The target is a DUF600 family protein from a Clostridiaceae bacterium.

Target sequence: MFDDQLLYTWATCELAGYRKGYITVKLDFKTNVLSWKDSNYWFNNFVRGLPKSQMKPLYDVISRFVEEYRDKSYETMETPQLYVWNVQVSDDNNNTLELSGYDTDSEIWQELVEAIEKAGHRDFKL

Starting minibinder sequence: SPEEEMERDVLNLATLLPKFYKAGPGELDGEFAAVTKQYEKTAPKANEDDRKFATLLYRRAYRAAQ

A model of the two together, with the target as the first chain:
Amino acid sequence: MFDDQLLYTWATCELAGYRKGYITVKLDFKTNVLSWKDSNYWFNNFVRGLPKSQMKPLYDVISRFVEEYRDKSYETMETPQLYVWNVQVSDDNNNTLELSGYDTDSEIWQELVEAIEKAGHRDFKL
Amino acid sequence: SPEEEMERDVLNLATLLPKFYKAGPGELDGEFAAVTKQYEKTAPKANEDDRKFATLLYRRAYRAAQ
């Protein structure tokens, strides 16, 4: 654990495409564990402890991602897209915040993808 | 084309989204459960990937309706 006063104790980042499969990345910030599930490449699935130097940047990017998206308004009649993402974070009491969207072009989404790929040594794309 | 077929399939999944947008306060969780159940009836052969996508699509709509 890289910080004794974590706001979030776990996170889940998911990307799914219609008939393209999905990737689910789960993060435990208390134990510094990353789990990776890719439905297309199951032999690449793993659970691994990460060094603090890799987990802390990922936590920081997720925290900024949550801050950018938590107050965003959603259009209630949005046209669905072929890809959808979901990011969920929680504190130690399972008070959860869930964010989702179709936009993969934002700067903060690209930063999140880069951090995930660096930590998992795998492409976070479908 | 495969891409056109996929777009049509996604639009068909999206036909249930108005239920979320029309739900009043306190009805949204019930509508989410009903939409999920209706999806299972219309796509009984859906594999894990298709179900995951549909789940995330409907959770996105649920969040947008809150």

All structures and binding effects described here were computed, and none were measured.

The first mutant was E48Y+F53N+R59K, all in the binder's third helix. E48 had hydrogen-bonded to target Y22 and paired with K37, F53 had rested on target A16, G17, Y18 and L82 through V84, and R59 had formed a salt bridge with target E98. With the starting design as the incumbent, this set sharply lowered predicted affinity. No reliable pose emerged, though losing the broad hydrophobic contact of F53 was one plausible cause.

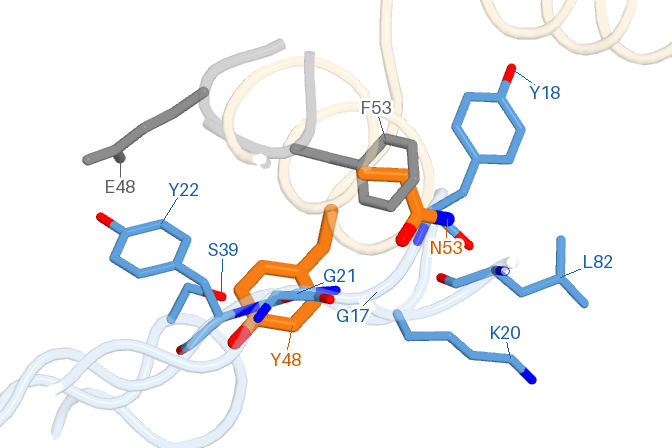
F53N and E48Y, overlaid on the earlier pose near target Y18, Y22 and L82, with old side chains gray, new ones orange and target residues blue. Only one of the repeated predictions is pictured each time, with dashes for its possible hydrogen bonds; the text counts only contacts that most of the models share.

Y21K replaced a first-helix tyrosine that lay against target T76 and hydrogen-bonded to its backbone. My read of the prediction: probably a large loss in affinity. The binder could not be placed with confidence, perhaps because a flexible, charged lysine was a poor substitute for a flat ring.

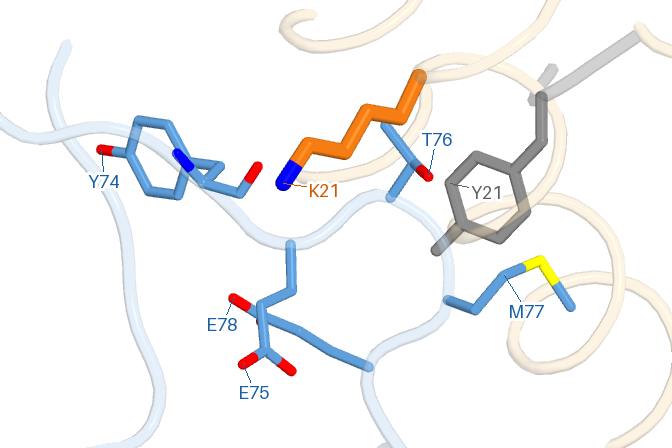
Y21K, overlaid on the earlier pose beside target Y74 through E78.

D9L+Y21F+K52F changed that same tyrosine, along with D9, which hydrogen-bonded to target Y18, and K52, which paired with target E14 and touched Y22. Predicted binding strength was far higher than for the incumbent, and this mutant took its place. The pose shifted: F21 met target S73, Y74 and E75, F52 covered target E14, A16 and Y22, and L9 found no lasting partner. Binder E3, E7 and D50 also engaged target R19, while some first-helix packing disappeared. No single substitution could take the credit from this comparison.

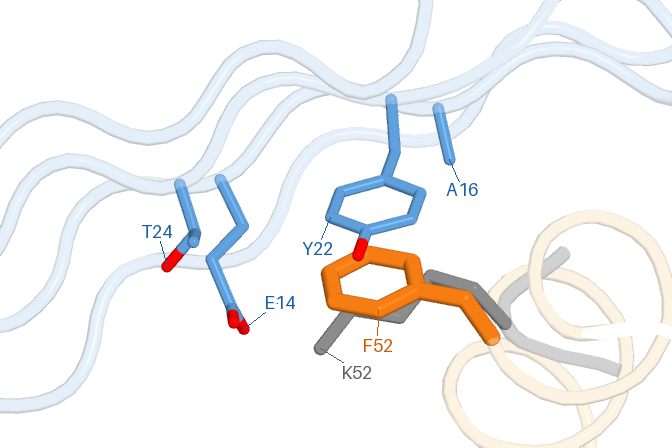
K52F beside target E14, A16, Y22 and T24.

F21Y+F52K+R60K reverted both new phenylalanines and replaced R60, which paired with target E75, hydrogen-bonded to S100 and leaned on Y102. On evaluation, this binder was predicted to bind more weakly than the incumbent. Y21 touched target E75, K52 regained its salt bridge, and K60 kept the charge pairing but lost the hydrogen bonding to target S100. Any of the substitutions might have contributed.

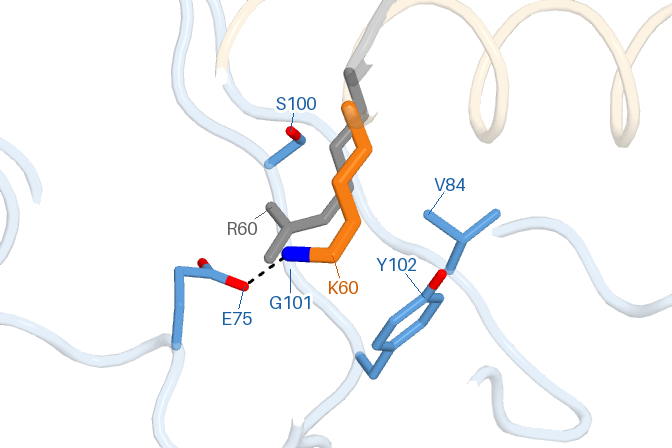
R60K among target E75, S100, G101 and Y102.

F21Y alone put a hydroxyl back on the ring lying against target S73, Y74 and E75. Relative to the incumbent, it lowered predicted affinity. Y21 moved to target T76, while binder R59 lost a salt bridge to target E14 and binder R63 lost a hydrogen bond to the target's E98 backbone. This suggested that Y21F had supplied part of the earlier gain.

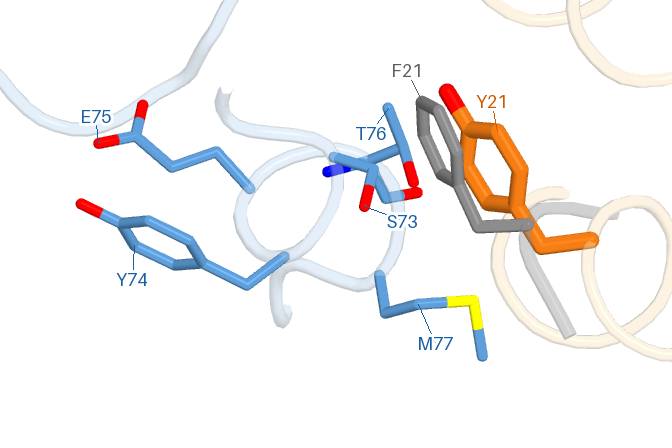
F21Y alongside target S73 through M77.

A14L enlarged a first-helix alanine that had no consistent contact with the target. I read the prediction as a probable gain in affinity, and this mutant became the incumbent. L14 reached target P80, as did binder P18. F21 added target T76 and R60 paired with target E78, although a few third-helix contacts were lost. Leucine likely helped by spanning the gap to the proline's nonpolar ring.

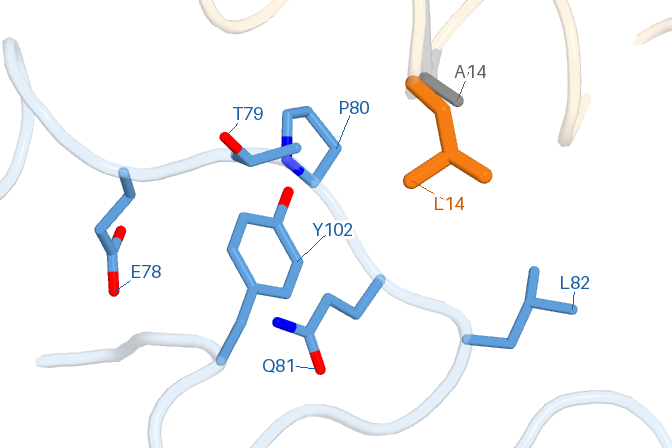
A14L near target P80, Q81, L82 and Y102.

L14K+F53Y+L56F altered the leucine on target P80, the phenylalanine on the target patch around A16 and L82, and a leucine touching target V84 and N86. Modelled binding strength fell far below the incumbent's. K14 and Y53 both hydrogen-bonded to the target's Q81 backbone and F56 extended to target W85 and S100, but F21 slid off target E75 and T76. The added bulk and polarity may have disturbed the fit.

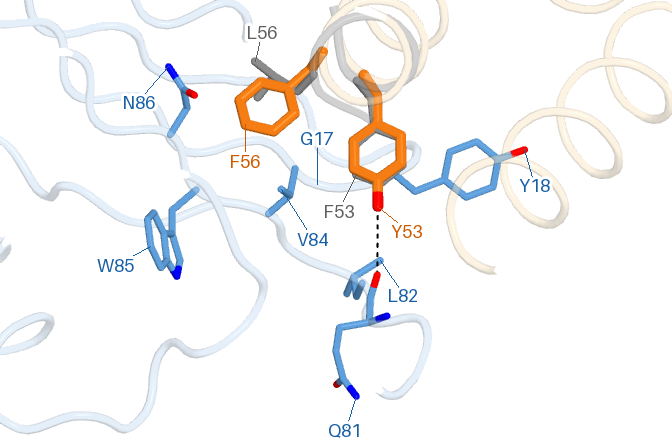
F53Y and L56F near target Y18, Q81, V84 and N86.

F21L+F53L+R59K removed the rings resting on target E75 and T76 and on the A16 patch, and shortened the partner of target E98. Once evaluated, this binder was expected to bind much more weakly than the incumbent. There was no dependable pose to inspect, but keeping hydrophobicity and charge was apparently not enough when the shapes changed.

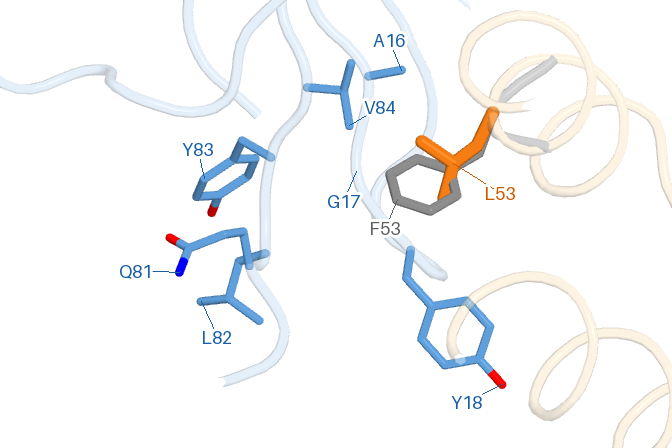
F53L with target A16, Y18, L82 and V84.

F21Y+F52R+R60H changed the rings on target T76 and Y22, plus the arginine linking target E78 and S100. Against the incumbent baseline, it reduced computed affinity. Y21 moved to target Y74, R52 paired with target E14, and H60 still hydrogen-bonded to target S100 but made no salt bridge. Histidine's shorter reach and weak charge could have contributed, as could the tyrosine.

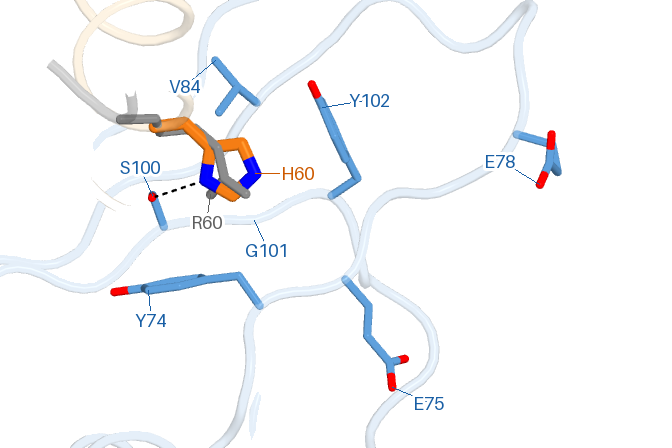
R60H among target Y74, E78, S100 and Y102.

E7Q+E48D+D49L involved only acidic residues: E7 grazed target Y18 and R19, E48 held target Y22 and K37, and D49 hydrogen-bonded to target S39. My read here was probably no real difference in predicted affinity, so the incumbent stayed. Q7 remained peripheral, D48 kept target Y22, and L49 lay against target G21 and Y22. The links to target K37 and S39 seemed either dispensable or offset by the new packing.

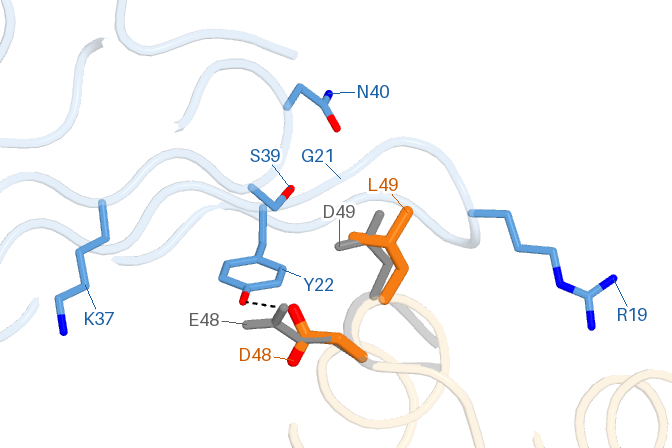
D49L and E48D near target G21, Y22, K37 and S39.

M6Q+V10E+L17V lay along the first helix, where V10 sat against target Y18, M6 brushed target Y18 and R19, and L17 skimmed target Y102. Predicted binding was far weaker than for the incumbent. None of the new side chains held a stable contact, and the helix lost its links to target R19 and P80. Making its nonpolar face more polar may have displaced it.

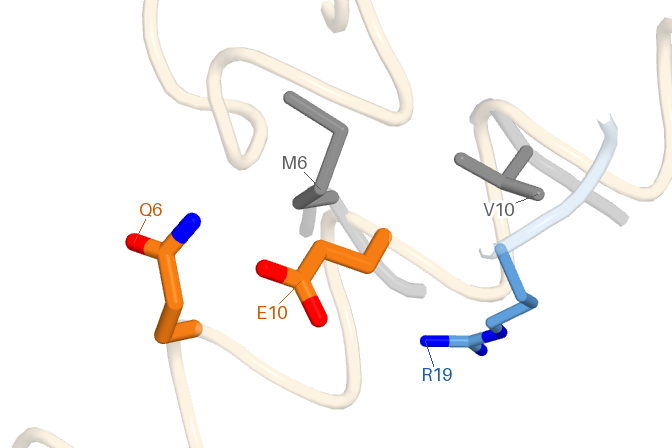
V10E and M6Q near target R19, with the old binder overlaid on the new pose.

F21W+F53I+R63K replaced the rings on target T76 and the A16 patch, together with an arginine that paired with target E98 and hydrogen-bonded to S100. Evaluation predicted a much weaker binder than the incumbent. Without a trustworthy pose, contacts could not explain the drop, though bulky tryptophan and branched isoleucine both differ markedly in shape from phenylalanine.

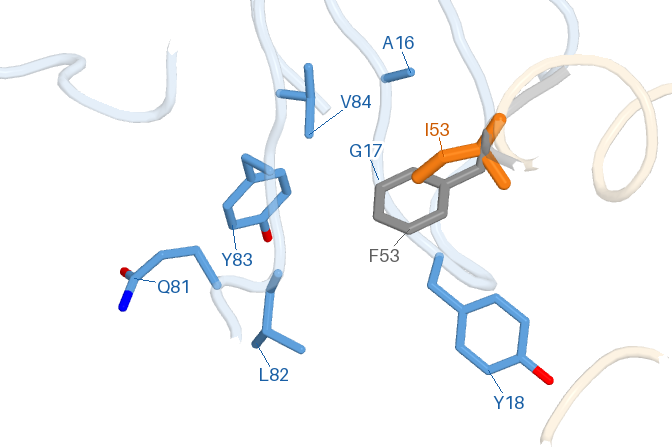
F53I with target A16, Y18, L82 and V84.

F21Y was then tried alone in the L14 background, where the ring touched target E75 and T76. With the incumbent as the baseline, it again lowered predicted affinity. Y21 kept those neighbors, and binder R60 lost its hydrogen bond to the target's S100 backbone. The contacts explained little, but the hydroxyl may have been costly to accommodate.

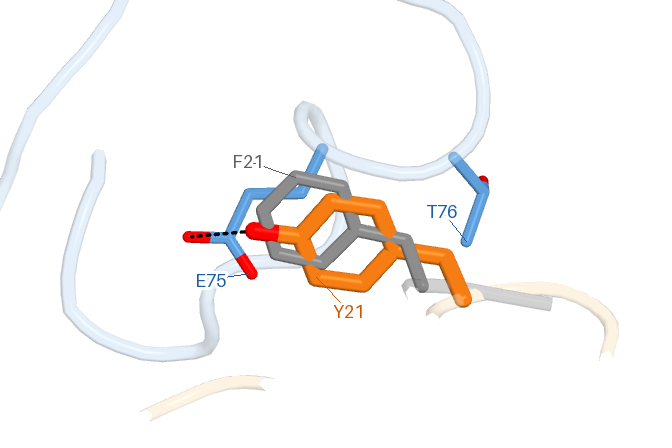
F21Y beside target E75 and T76.

L14Q+E48D+D49A changed the leucine on target P80 and the acids engaging target Y22, K37 and S39. I read this prediction as a likely loss in affinity. Q14 still met target P80, D48 kept target Y22, and A49 made only glancing contact, while binder P18 left target P80 and F21 left target T76. Poorer packing around the polar glutamine was a possible cause, though it was not isolated.

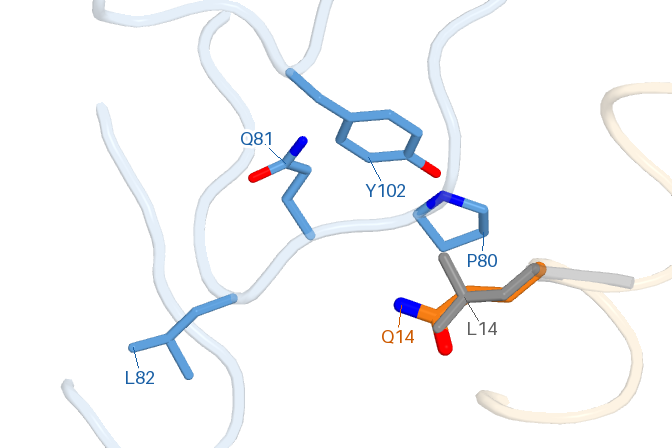
L14Q near target P80, Q81, L82 and Y102.

R63H replaced the arginine that engaged target E98 and S100 while sitting near the like-charged target K72. Computed binding strength came out lower than for the incumbent. H63 retained only a hydrogen bond to target E98, suggesting that arginine's reach and salt bridge outweighed any repulsion.

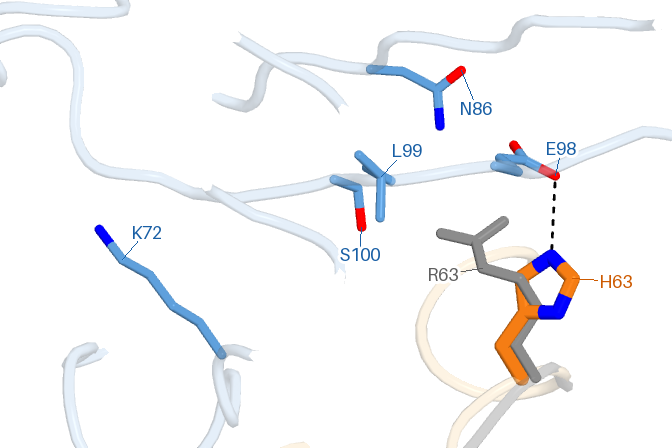
R63H among target K72, E98 and S100.

D49G+F52Y+R60M changed the binder's partners for target S39, for target E14, A16 and Y22, and for target E78 and S100, respectively. When evaluated, this binder was predicted to bind far more weakly than the incumbent. Y52 hydrogen-bonded to target E14 and T24, but G49 lost contact and M60 kept only its packing. The missing polar links and glycine's tendency to loosen helices were both plausible causes.

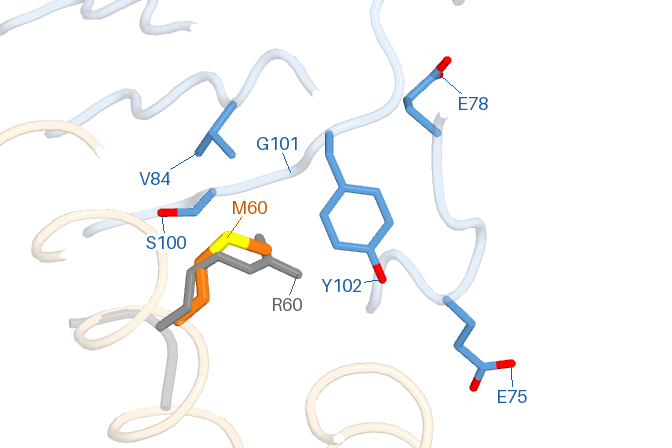
R60M among target E75, E78, S100 and Y102.

F52K alone replaced the ring covering target E14, A16 and Y22. It kept predicted affinity at about the baseline, and the incumbent stayed. K52 formed a salt bridge with target E14 and still touched Y22, apparently an even trade. That made K52F a less likely source of the earlier large gain.

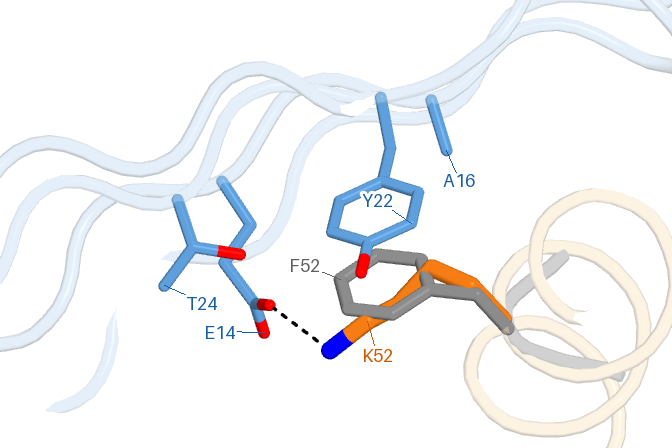
F52K beside target E14, A16, Y22 and T24.

The best design overall carried D9L+A14L+Y21F+K52F. It had a confidently modelled interface and was predicted to bind far better than the start.

Final sequence: SPEEEMERLVLNLLTLLPKFFKAGPGELDGEFAAVTKQYEKTAPKANEDDRFFATLLYRRAYRAAQ

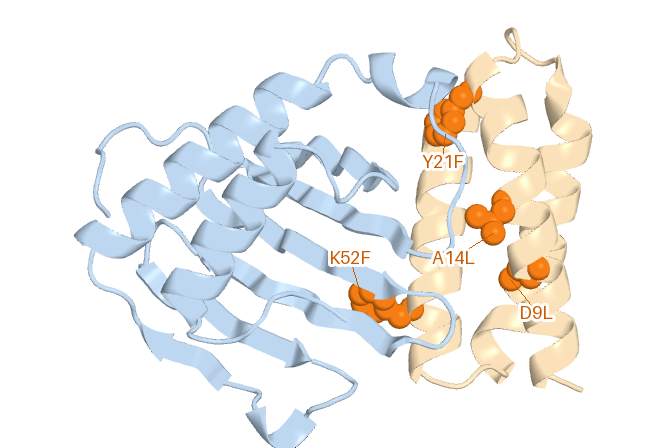
The final complex, with the target pale blue, the binder pale orange and side chains that differ from the start shown as orange spheres.

For this target, the predictions favored a first helix with a nonpolar face: phenylalanine at binder position 21 against target E75 and T76, and leucine at 14 on target P80. In the third helix, they favored arginine at 63 reaching target E98 and S100. Single substitutions supported each of these choices. Combined mutants pointed, less certainly, to keeping V10 on target Y18, F53 and L56 on the surface around target V84, and R60 between target E78 and S100.

There was more freedom near target Y22, where binder position 52 accepted phenylalanine or lysine, and E48D and D49L were tolerated together alongside E7Q. The predictions argued against tyrosine or lysine at binder position 21 and histidine at 63. Every mutant that replaced F53 or R60, or put a polar side chain at 10 or 14, also fared worse, although each carried other substitutions too.